# Mutations in a minibinder against Drosophila Protein slowmo

The target is Protein slowmo from Drosophila melanogaster: MKIWTSEHIFNHPWETVTQAAWRKYPNPMTPSIIGTDVVERRVVDGVLHTHRLVQSKWYFPKWTHALIGTAKTCFASERSTVDPERKQMVLKTNNLTFCRNISVDEVLYYEPHPSDASKTLLKQEATVTVFGVPLSHYMEDLLTSTISTNAGKGRQGLEWVIGLINTEVKGIARGTDELLHNTRRSIDEVTESARKSMDEISAQAAKAAKAMHIT

The starting design is an 82-residue minibinder: MSDDERARRMLRYIRRSEESRRNAREFFEWVLEEFGEDEEAREVLEELLRQLDDQEDLDERTFFRMIRLFLRQFRRIFGFNF

Modelled complex:
Amino acid sequence: MKIWTSEHIFNHPWETVTQAAWRKYPNPMTPSIIGTDVVERRVVDGVLHTHRLVQSKWYFPKWTHALIGTAKTCFASERSTVDPERKQMVLKTNNLTFCRNISVDEVLYYEPHPSDASKTLLKQEATVTVFGVPLSHYMEDLLTSTISTNAGKGRQGLEWVIGLINTEVKGIARGTDELLHNTRRSIDEVTESARKSMDEISAQAAKAAKAMHIT
Amino acid sequence: MSDDERARRMLRYIRRSEESRRNAREFFEWVLEEFGEDEEAREVLEELLRQLDDQEDLDERTFFRMIRLFLRQFRRIFGFNF
């Protein structure tokens, strides 16, 4: 068993960071995470409790899989509390996939920074356990270094979502509509191009069918 | 300590005795079971197992390749919490 701990300061108020946490997935910094499902959500004594499953895809390059099946799907359990009175968010995650031999348990605490309420303090603890296989201590050391690297990517993903939230708020109050419009236009152009390609394929099929009846 | 230094320490342990070699074989078989659908991973692990079966010293470059492939998969799945 190896324990990794870290602290991080977001230059954003607690309310913004907690909103971003709900919207964190998908984001470009964690492309393997493809979705979340809320299993249960309830309010107990003014505290929001949420249990969600986080789904990730374990991919192999397709060129190596010409005769082999698709990538595995992996799941983690996330249990969270949001206490607006105390201004505390706690997330606890554990892997459901690989649980026979590898356990990664994480706890995250988000609170306003004690000396600057415009900032948020994140405290993280990850526990990596490899069991039931030889060389477990060596593997725990290797996996713990990877956790440190991925925590940085997770924080960048959260910063990206915070940027989206802040742009949306300013878009309502100011003319930042141009940036949002250009982004939406780019997405719409890709979507419309795909739709036009499908319509062209359908029209070509219909034209070919009509030509066969004539000839 | 870098991941290469950690992997080198692991390799030194594997090379010390017949017991540690048997442990390494069981470990490689476990990795192959979990990651053998990746053709590159399968090839690397089969070569390491062949070296053990033929009572050869494990090739350091091949061993580091296996470690990097395993860590690459682990990085895709774990530790993205914020």

Much of the site is hydrophobic. Binder helices 1 and 2 cover target Pro134, Leu135, Tyr138 and Met139, while helix 4 runs along target Leu142, Leu143 and Thr146 and reaches Trp58 and Phe98. The binder's C-terminal tail lies on a more mixed surface that includes target Tyr25, Glu106, Leu108 and Asn150.

All structures and binding changes here are computational predictions, not experimental observations. Each trial is compared with the template, meaning the best design so far.

## Trial 1: F82Q

With F82Q, computed binding goes down. The binder's last residue, Phe82, only grazes target Tyr25, Leu108 and Gly154. Glutamine looks busier, packing against target Trp4, Gln124 and Ala151 and hydrogen bonding to Glu106, Gln124 and, through its backbone, Lys24. Those bonds may not repay the cost of taking an amide out of water. The starting design remains the template.

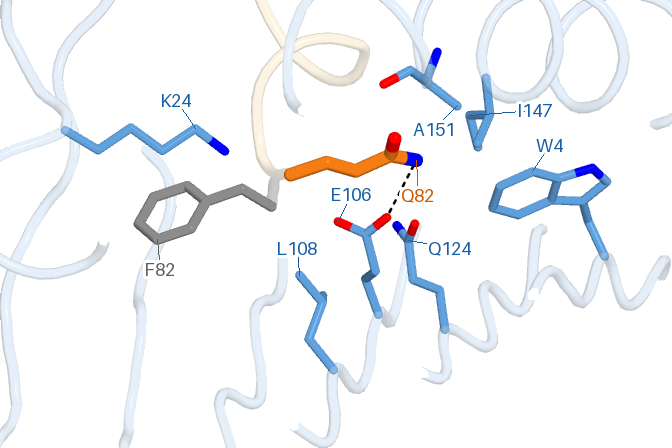
F82Q, with the old side chain in gray, the new one in orange, and target residues including Lys24, Glu106 and Gln124 in blue. Each close-up shows one of several predicted models, with close polar atoms joined by dashes; some don't hold up in repeat predictions, and the text doesn't count them.

## Trial 2: N23S and Q73F

N23S and Q73F together bring a large predicted loss. In the template, binder Asn23 in helix 2 rests on target Pro134, and binder Gln73 in helix 4 packs against and hydrogen bonds to target Trp58. Serine has less reach, and a phenylalanine side chain cannot make that bond. Either could matter, but the variant has no reliable bound structure to inspect.

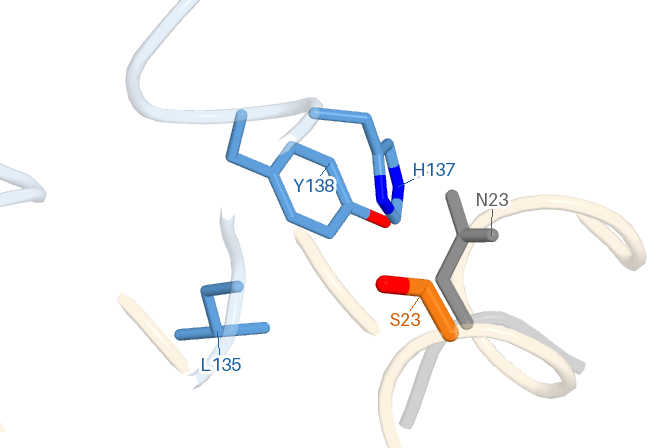
N23S near target Leu135, His137 and Tyr138, with the old binder laid onto the new pose.

## Trial 3: N23Q

N23Q is predicted to boost binding. Glutamine keeps the amide and adds a methylene, and it packs on target Pro134 as asparagine does. The extra length may let it sit more comfortably against this loop. Elsewhere, the backbone of binder Phe82 gains a hydrogen bond to target Lys24, so the benefit need not be purely local. This variant becomes the template.

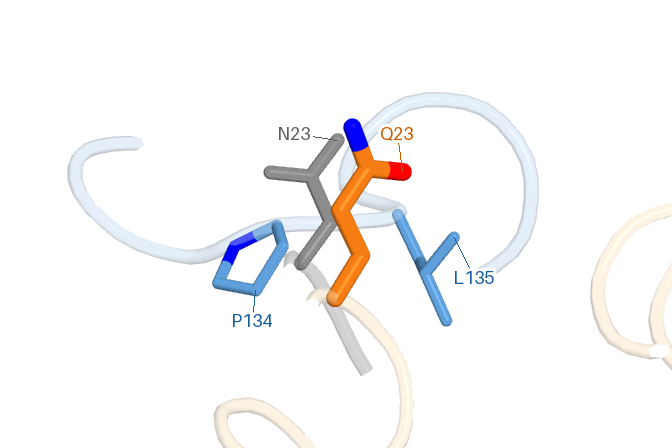
N23Q beside target Pro134 and Leu135.

## Trial 4: I14M, D38F, R76V and I77E

Combining I14M, D38F, R76V and I77E leaves computed binding about the same. Binder Met14 stays on target Leu135, and binder Phe38 packs on target Trp58 and Phe60, where aspartate made little contact. Binder position 76 exchanges a backbone hydrogen bond to target Ser32 for packing on Trp58.

Binder Glu77 keeps isoleucine's target neighbors, Trp58, Cys74 and Phe98. A charge in such greasy surroundings is usually costly, so gains and losses may be cancelling. The template is unchanged.

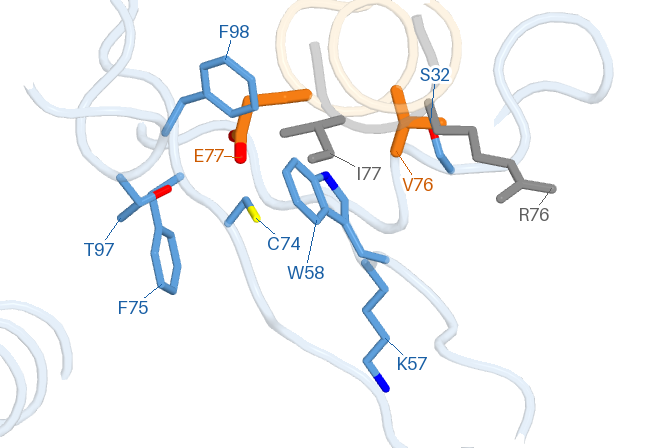
I77E and R76V with target Ser32, Trp58, Cys74 and Phe98.

## Trial 5: R9W and G79N

The modelled interaction gets much weaker with R9W and G79N. Both original residues make only glancing contact: binder Arg9 with target Tyr138, and binder Gly79 with target Thr30 and Ile33. The variant cannot be placed with confidence. Glycine may allow a turn that the tail needs, though the bulky tryptophan could also be responsible.

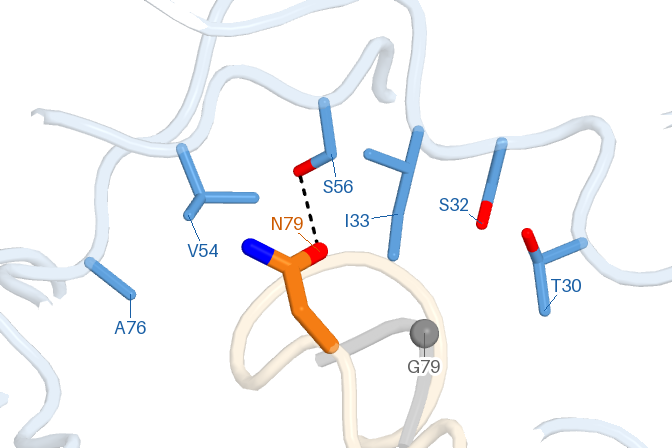
G79N near target Thr30, Ser32 and Ile33.

## Trial 6: L71T and I77D

The variant with L71T and I77D is predicted to bind far worse. Binder Leu71 packs on target Leu142, Leu143 and Thr146, of which threonine keeps only Thr146. Binder Asp77 leaves target Trp58, Cys74 and Phe98 for Ala76, and the whole binder shifts. Putting short, polar residues on this face of helix 4 probably undermines its hydrophobic packing, although neither mutation is tested alone.

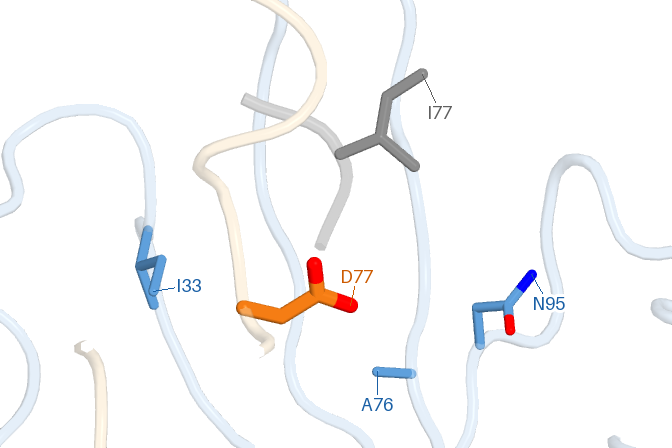
I77D with target Ile33, Ala76 and Asn95, the old binder superimposed on the new pose.

## Trial 7: E34I and F74M

E34I with F74M gives a slight predicted gain. Binder position 34 moves from target Cys99 to Phe98, a natural partner for isoleucine. Binder Phe74 touches target Phe98, Val104, Leu143, Thr146 and Ile147, whereas methionine keeps only Leu143, so broader contact is not automatically better. Binder Glu37 also gains a salt bridge to target Lys72. The credit cannot be divided, and both mutations enter the template.

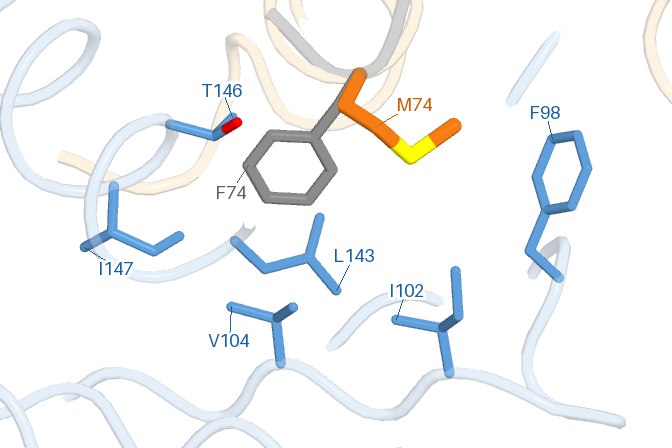
F74M among target Phe98, Val104, Leu143, Thr146 and Ile147.

## Trial 8: F64V and F70L

F64V and F70L make no real difference to computed binding. Binder position 64 has no lasting target contact with either side chain, and at position 70 leucine packs on target Met139 just as phenylalanine does. An aromatic ring appears unnecessary at either spot, but this pair is not carried forward.

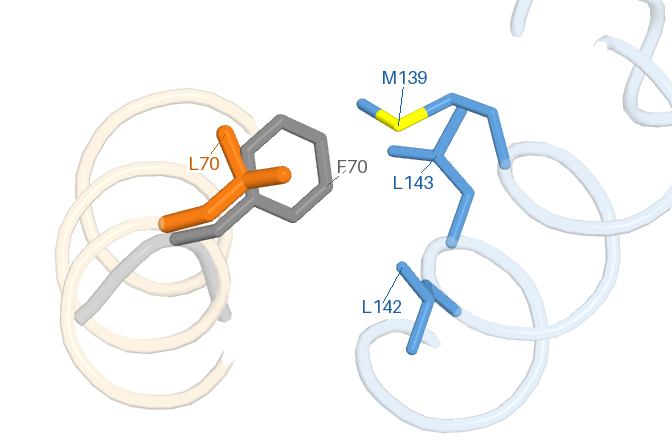
F70L beside target Met139, Leu142 and Leu143.

## Trial 9: R25A and V44A

Predicted binding holds steady after R25A and V44A. Neither binder position, 25 in helix 2 or 44 in helix 3, touches the target consistently before or after, which probably explains why trimming them is tolerated. The template stays as it is.

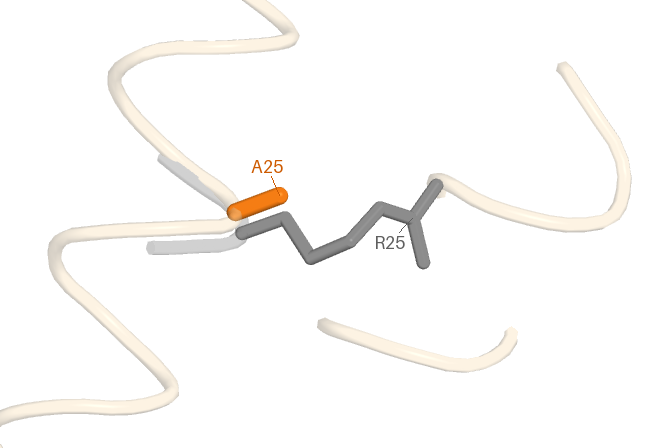
R25A, with no target residue close enough to be drawn.

## Trial 10: E37D, A41L, Q51M and F70L

The modelled interaction gets stronger with E37D, A41L, Q51M and F70L. In the loop after helix 2, the shorter binder Asp37 keeps the salt bridge to target Lys72 and packs on Tyr59 and Lys72 instead of Phe60. Binder Leu70 stays on target Met139, while nearby binder Met74 picks up target Met139 and Leu142.

Binder positions 41 and 51, in helix 3, remain off the interface, so any effect is presumably on the binder's own fold. F70L gave no predicted gain alongside F64V, which hints that the other mutations contribute. All four join the template.

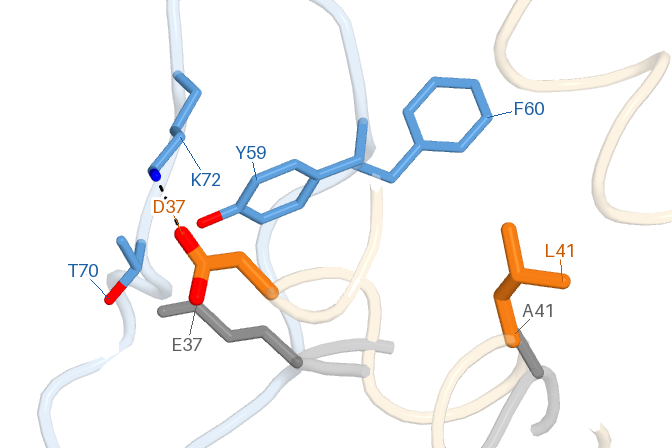
E37D and A41L with target Tyr59, Phe60 and Lys72.

## Trial 11: Q23K

Q23K is predicted to leave binding essentially unchanged. Binder Gln23 lies against target Pro134 and Leu135, and lysine retains Pro134. Its long aliphatic stem may stand in for glutamine's, suggesting that reach matters more here than the amide. The template keeps glutamine.

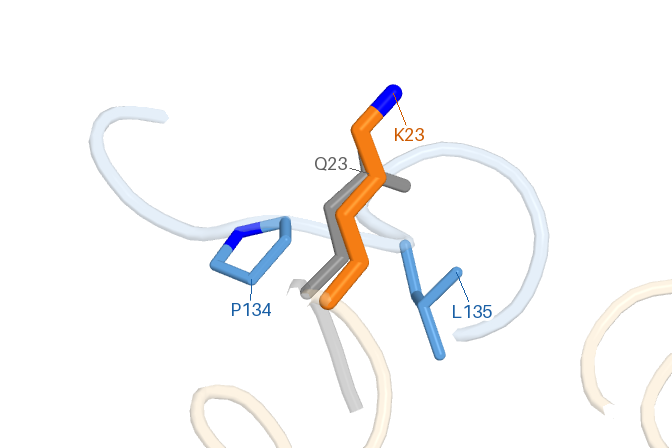
Q23K next to target Pro134 and Leu135.

## Trial 12: F27L

F27L yields neither a predicted gain nor a loss. Leucine at this helix 2 position preserves phenylalanine's packing on target Leu135 and Met139 and adds Val133, while binder Met10 and Ile14 lose touch with target Leu135. The patch seems to accept either hydrophobic shape, and the template retains Phe27.

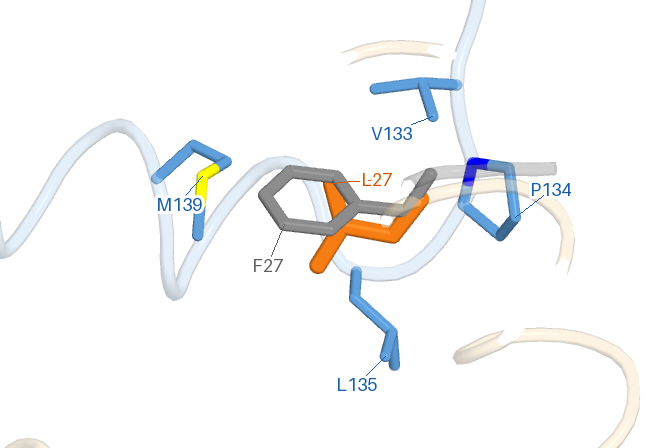
F27L against target Val133, Leu135 and Met139.

## Trial 13: I67W

Computed binding hardly moves with I67W. Isoleucine and tryptophan at this helix 4 position both rest on target Leu142. There is evidently room for the larger ring, but it finds no new partner and is not adopted.

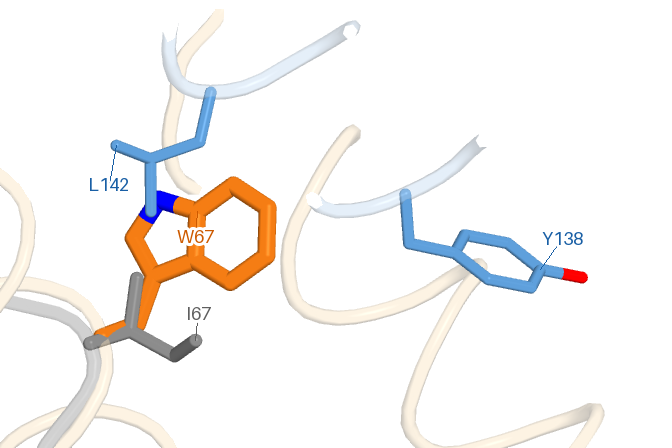
I67W near target Tyr138 and Leu142.

## Trial 14: I77L

The I77L variant is predicted to bind about as well as the template. Both isomers pack on target Trp58, Cys74 and Phe98, so the branching of the side chain appears to matter little to this hydrophobic cluster. Binder Ile77 stays.

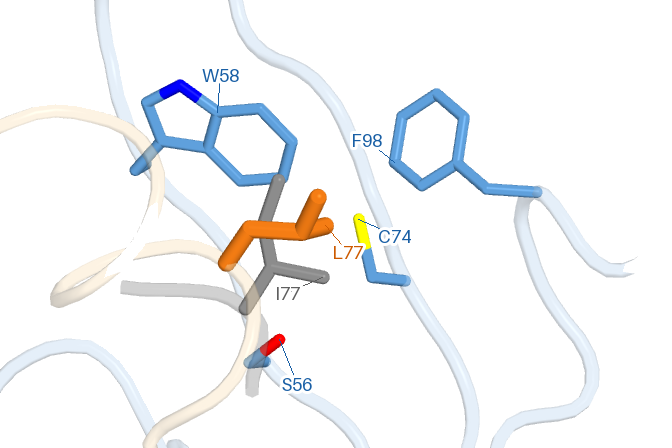
I77L among target Trp58, Cys74 and Phe98.

## Trial 15: L71Q, G79W, N81P and F82I

With L71Q, G79W, N81P and F82I, computed binding probably goes down. Binder Gln71 still touches target Leu142. Binder Trp79 spreads over target Thr30 to Ile33 and hydrogen bonds to Asn150, where glycine made little contact. Binder Pro81 keeps target Glu106 but leaves Leu108, and binder Ile82 gives up target Thr30 while reaching Leu108, Leu122 and Leu158.

These plentiful contacts do not explain the result. A polar residue at binder position 71 or a stiffer tail might outweigh them, and the set is dropped.

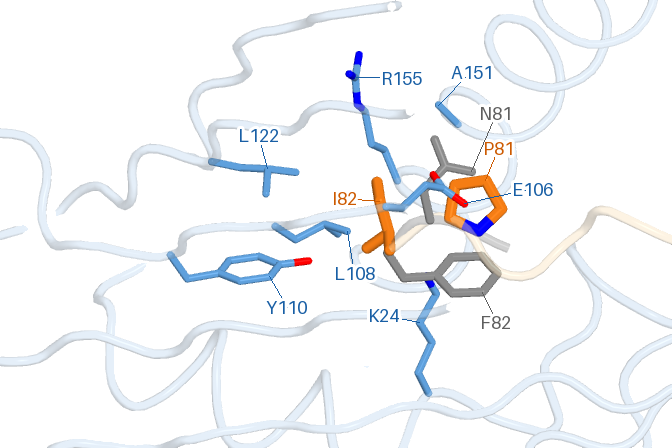
F82I and N81P with target Lys24, Glu106, Leu108 and Leu122.

## Trial 16: F27L, F35V, L70M and N81A

F27L, F35V, L70M and N81A leave the modelled interaction about as strong as before. The hydrophobic swaps preserve their partners: binder Leu27 on target Leu135 and Met139, binder Val35 on target Trp58 (now Phe60 too), and binder Met70 on target Met139. Binder Ala81 largely loses asparagine's packing on target Glu106 and Leu108, which suggests that this packing is dispensable. None of the four is kept.

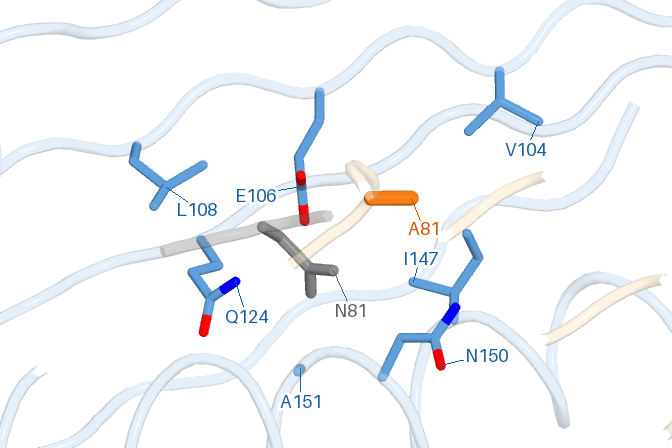
N81A near target Val104, Glu106 and Leu108.

## Trial 17: I14M, Q23M, I77Y and N81M

No clear change in predicted binding follows I14M, Q23M, I77Y and N81M. Binder positions 14 and 23 keep their contacts on the target loop around Leu135, and even tyrosine at binder position 77 fits against target Trp58, Cys74 and Phe98. Binder Met81 stays on target Glu106 and trades Leu108 for Val104 and Ile147. Covering much the same surfaces with different side chains seems to add little, and the template stands.

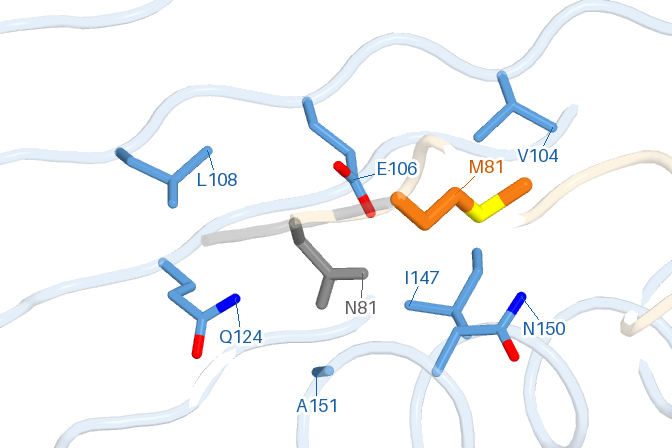
N81M with target Val104, Glu106, Leu108 and Ile147.

## Trial 18: F27M and F80A

F27M and F80A are predicted to diminish binding. Binder Met27 touches target Val133, Leu135 and Met139, just as the tolerated leucine does. Binder Phe80 packs on target Ile33 and Ala76, but alanine touches Ala151 instead, and the binder changes position. Losing the ring at 80 is the likelier cause, though the pair does not prove it.

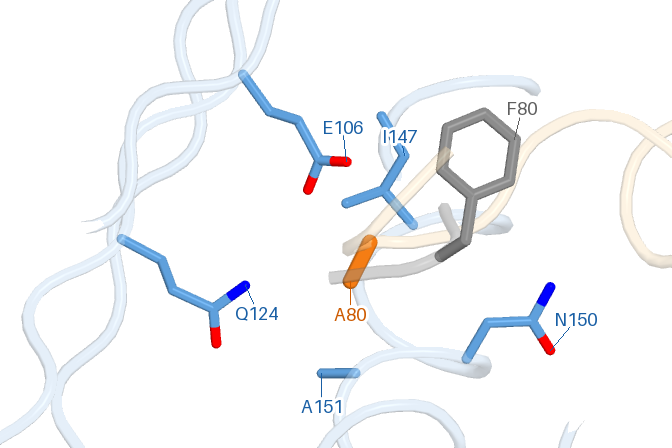
F80A near target Ile147, Asn150 and Ala151, with the old binder overlaid on the new pose.

## Trial 19: F27D, R75H, G79T and F82T

Computed binding goes down sharply with F27D, R75H, G79T and F82T. No dependable bound structure emerges, so only the template's contacts offer clues. Binder Asp27 would put a charge against target Leu135 and Met139. Histidine replaces binder Arg75, which lies on target Thr146. The threonines restrict the backbone at binder position 79 and remove the Phe82 ring from target Lys24, Tyr25, Thr30 and Gly154. Any of these could contribute.

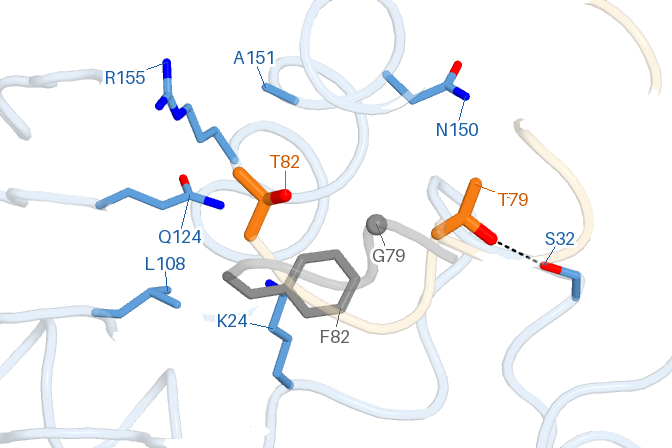
F82T and G79T with target Lys24, Ser32, Leu108 and Asn150.

## The final design

The best design is the trial 10 variant, which carries N23Q, E34I, E37D, A41L, Q51M, F70L and F74M and is predicted to bind far better than the start.

Its sequence is: MSDDERARRMLRYIRRSEESRRQAREFFEWVLEIFGDDEELREVLEELLRMLDDQEDLDERTFFRMIRLLLRQMRRIFGFNF

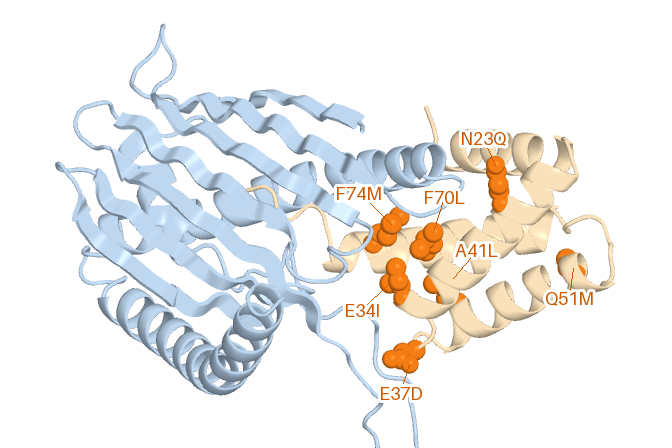
The final complex, with the target in pale blue, the binder in pale orange and side chains that differ from the start as orange spheres.

## What this target wants from a binder

The predictions favor a broad hydrophobic face. Binder Met10, Tyr13, Ile14, Phe27 and Trp30 cover the target stretch from Val133 to Met139. Binder Ile67, Leu70, Leu71 and Met74 line target Met139, Leu142 and Leu143, while binder Ile34, Phe35, Ile77 and Phe78 gather around target Trp58 and Phe98. Exact shape is often negotiable: binder position 27 accepts leucine, 67 tryptophan, and 77 leucine or, in combination, tyrosine.

At the edges, the predictions prefer glutamine or lysine to asparagine at binder position 23, beside target Pro134. The best design also pairs an acidic residue at 37 with target Lys72, although that pairing is never tested alone. In the binder's tail, they favor keeping Gly79, Phe80 and Phe82, while position 81 is more forgiving.

The changes to avoid are polar residues at binder positions 71 and 82, a charge at 27, a small side chain at 80, replacement of Gly79, aspartate at 77, and N23S paired with Q73F. Only the predicted loss from F82Q is isolated, so the other warnings are inferences from combined mutations.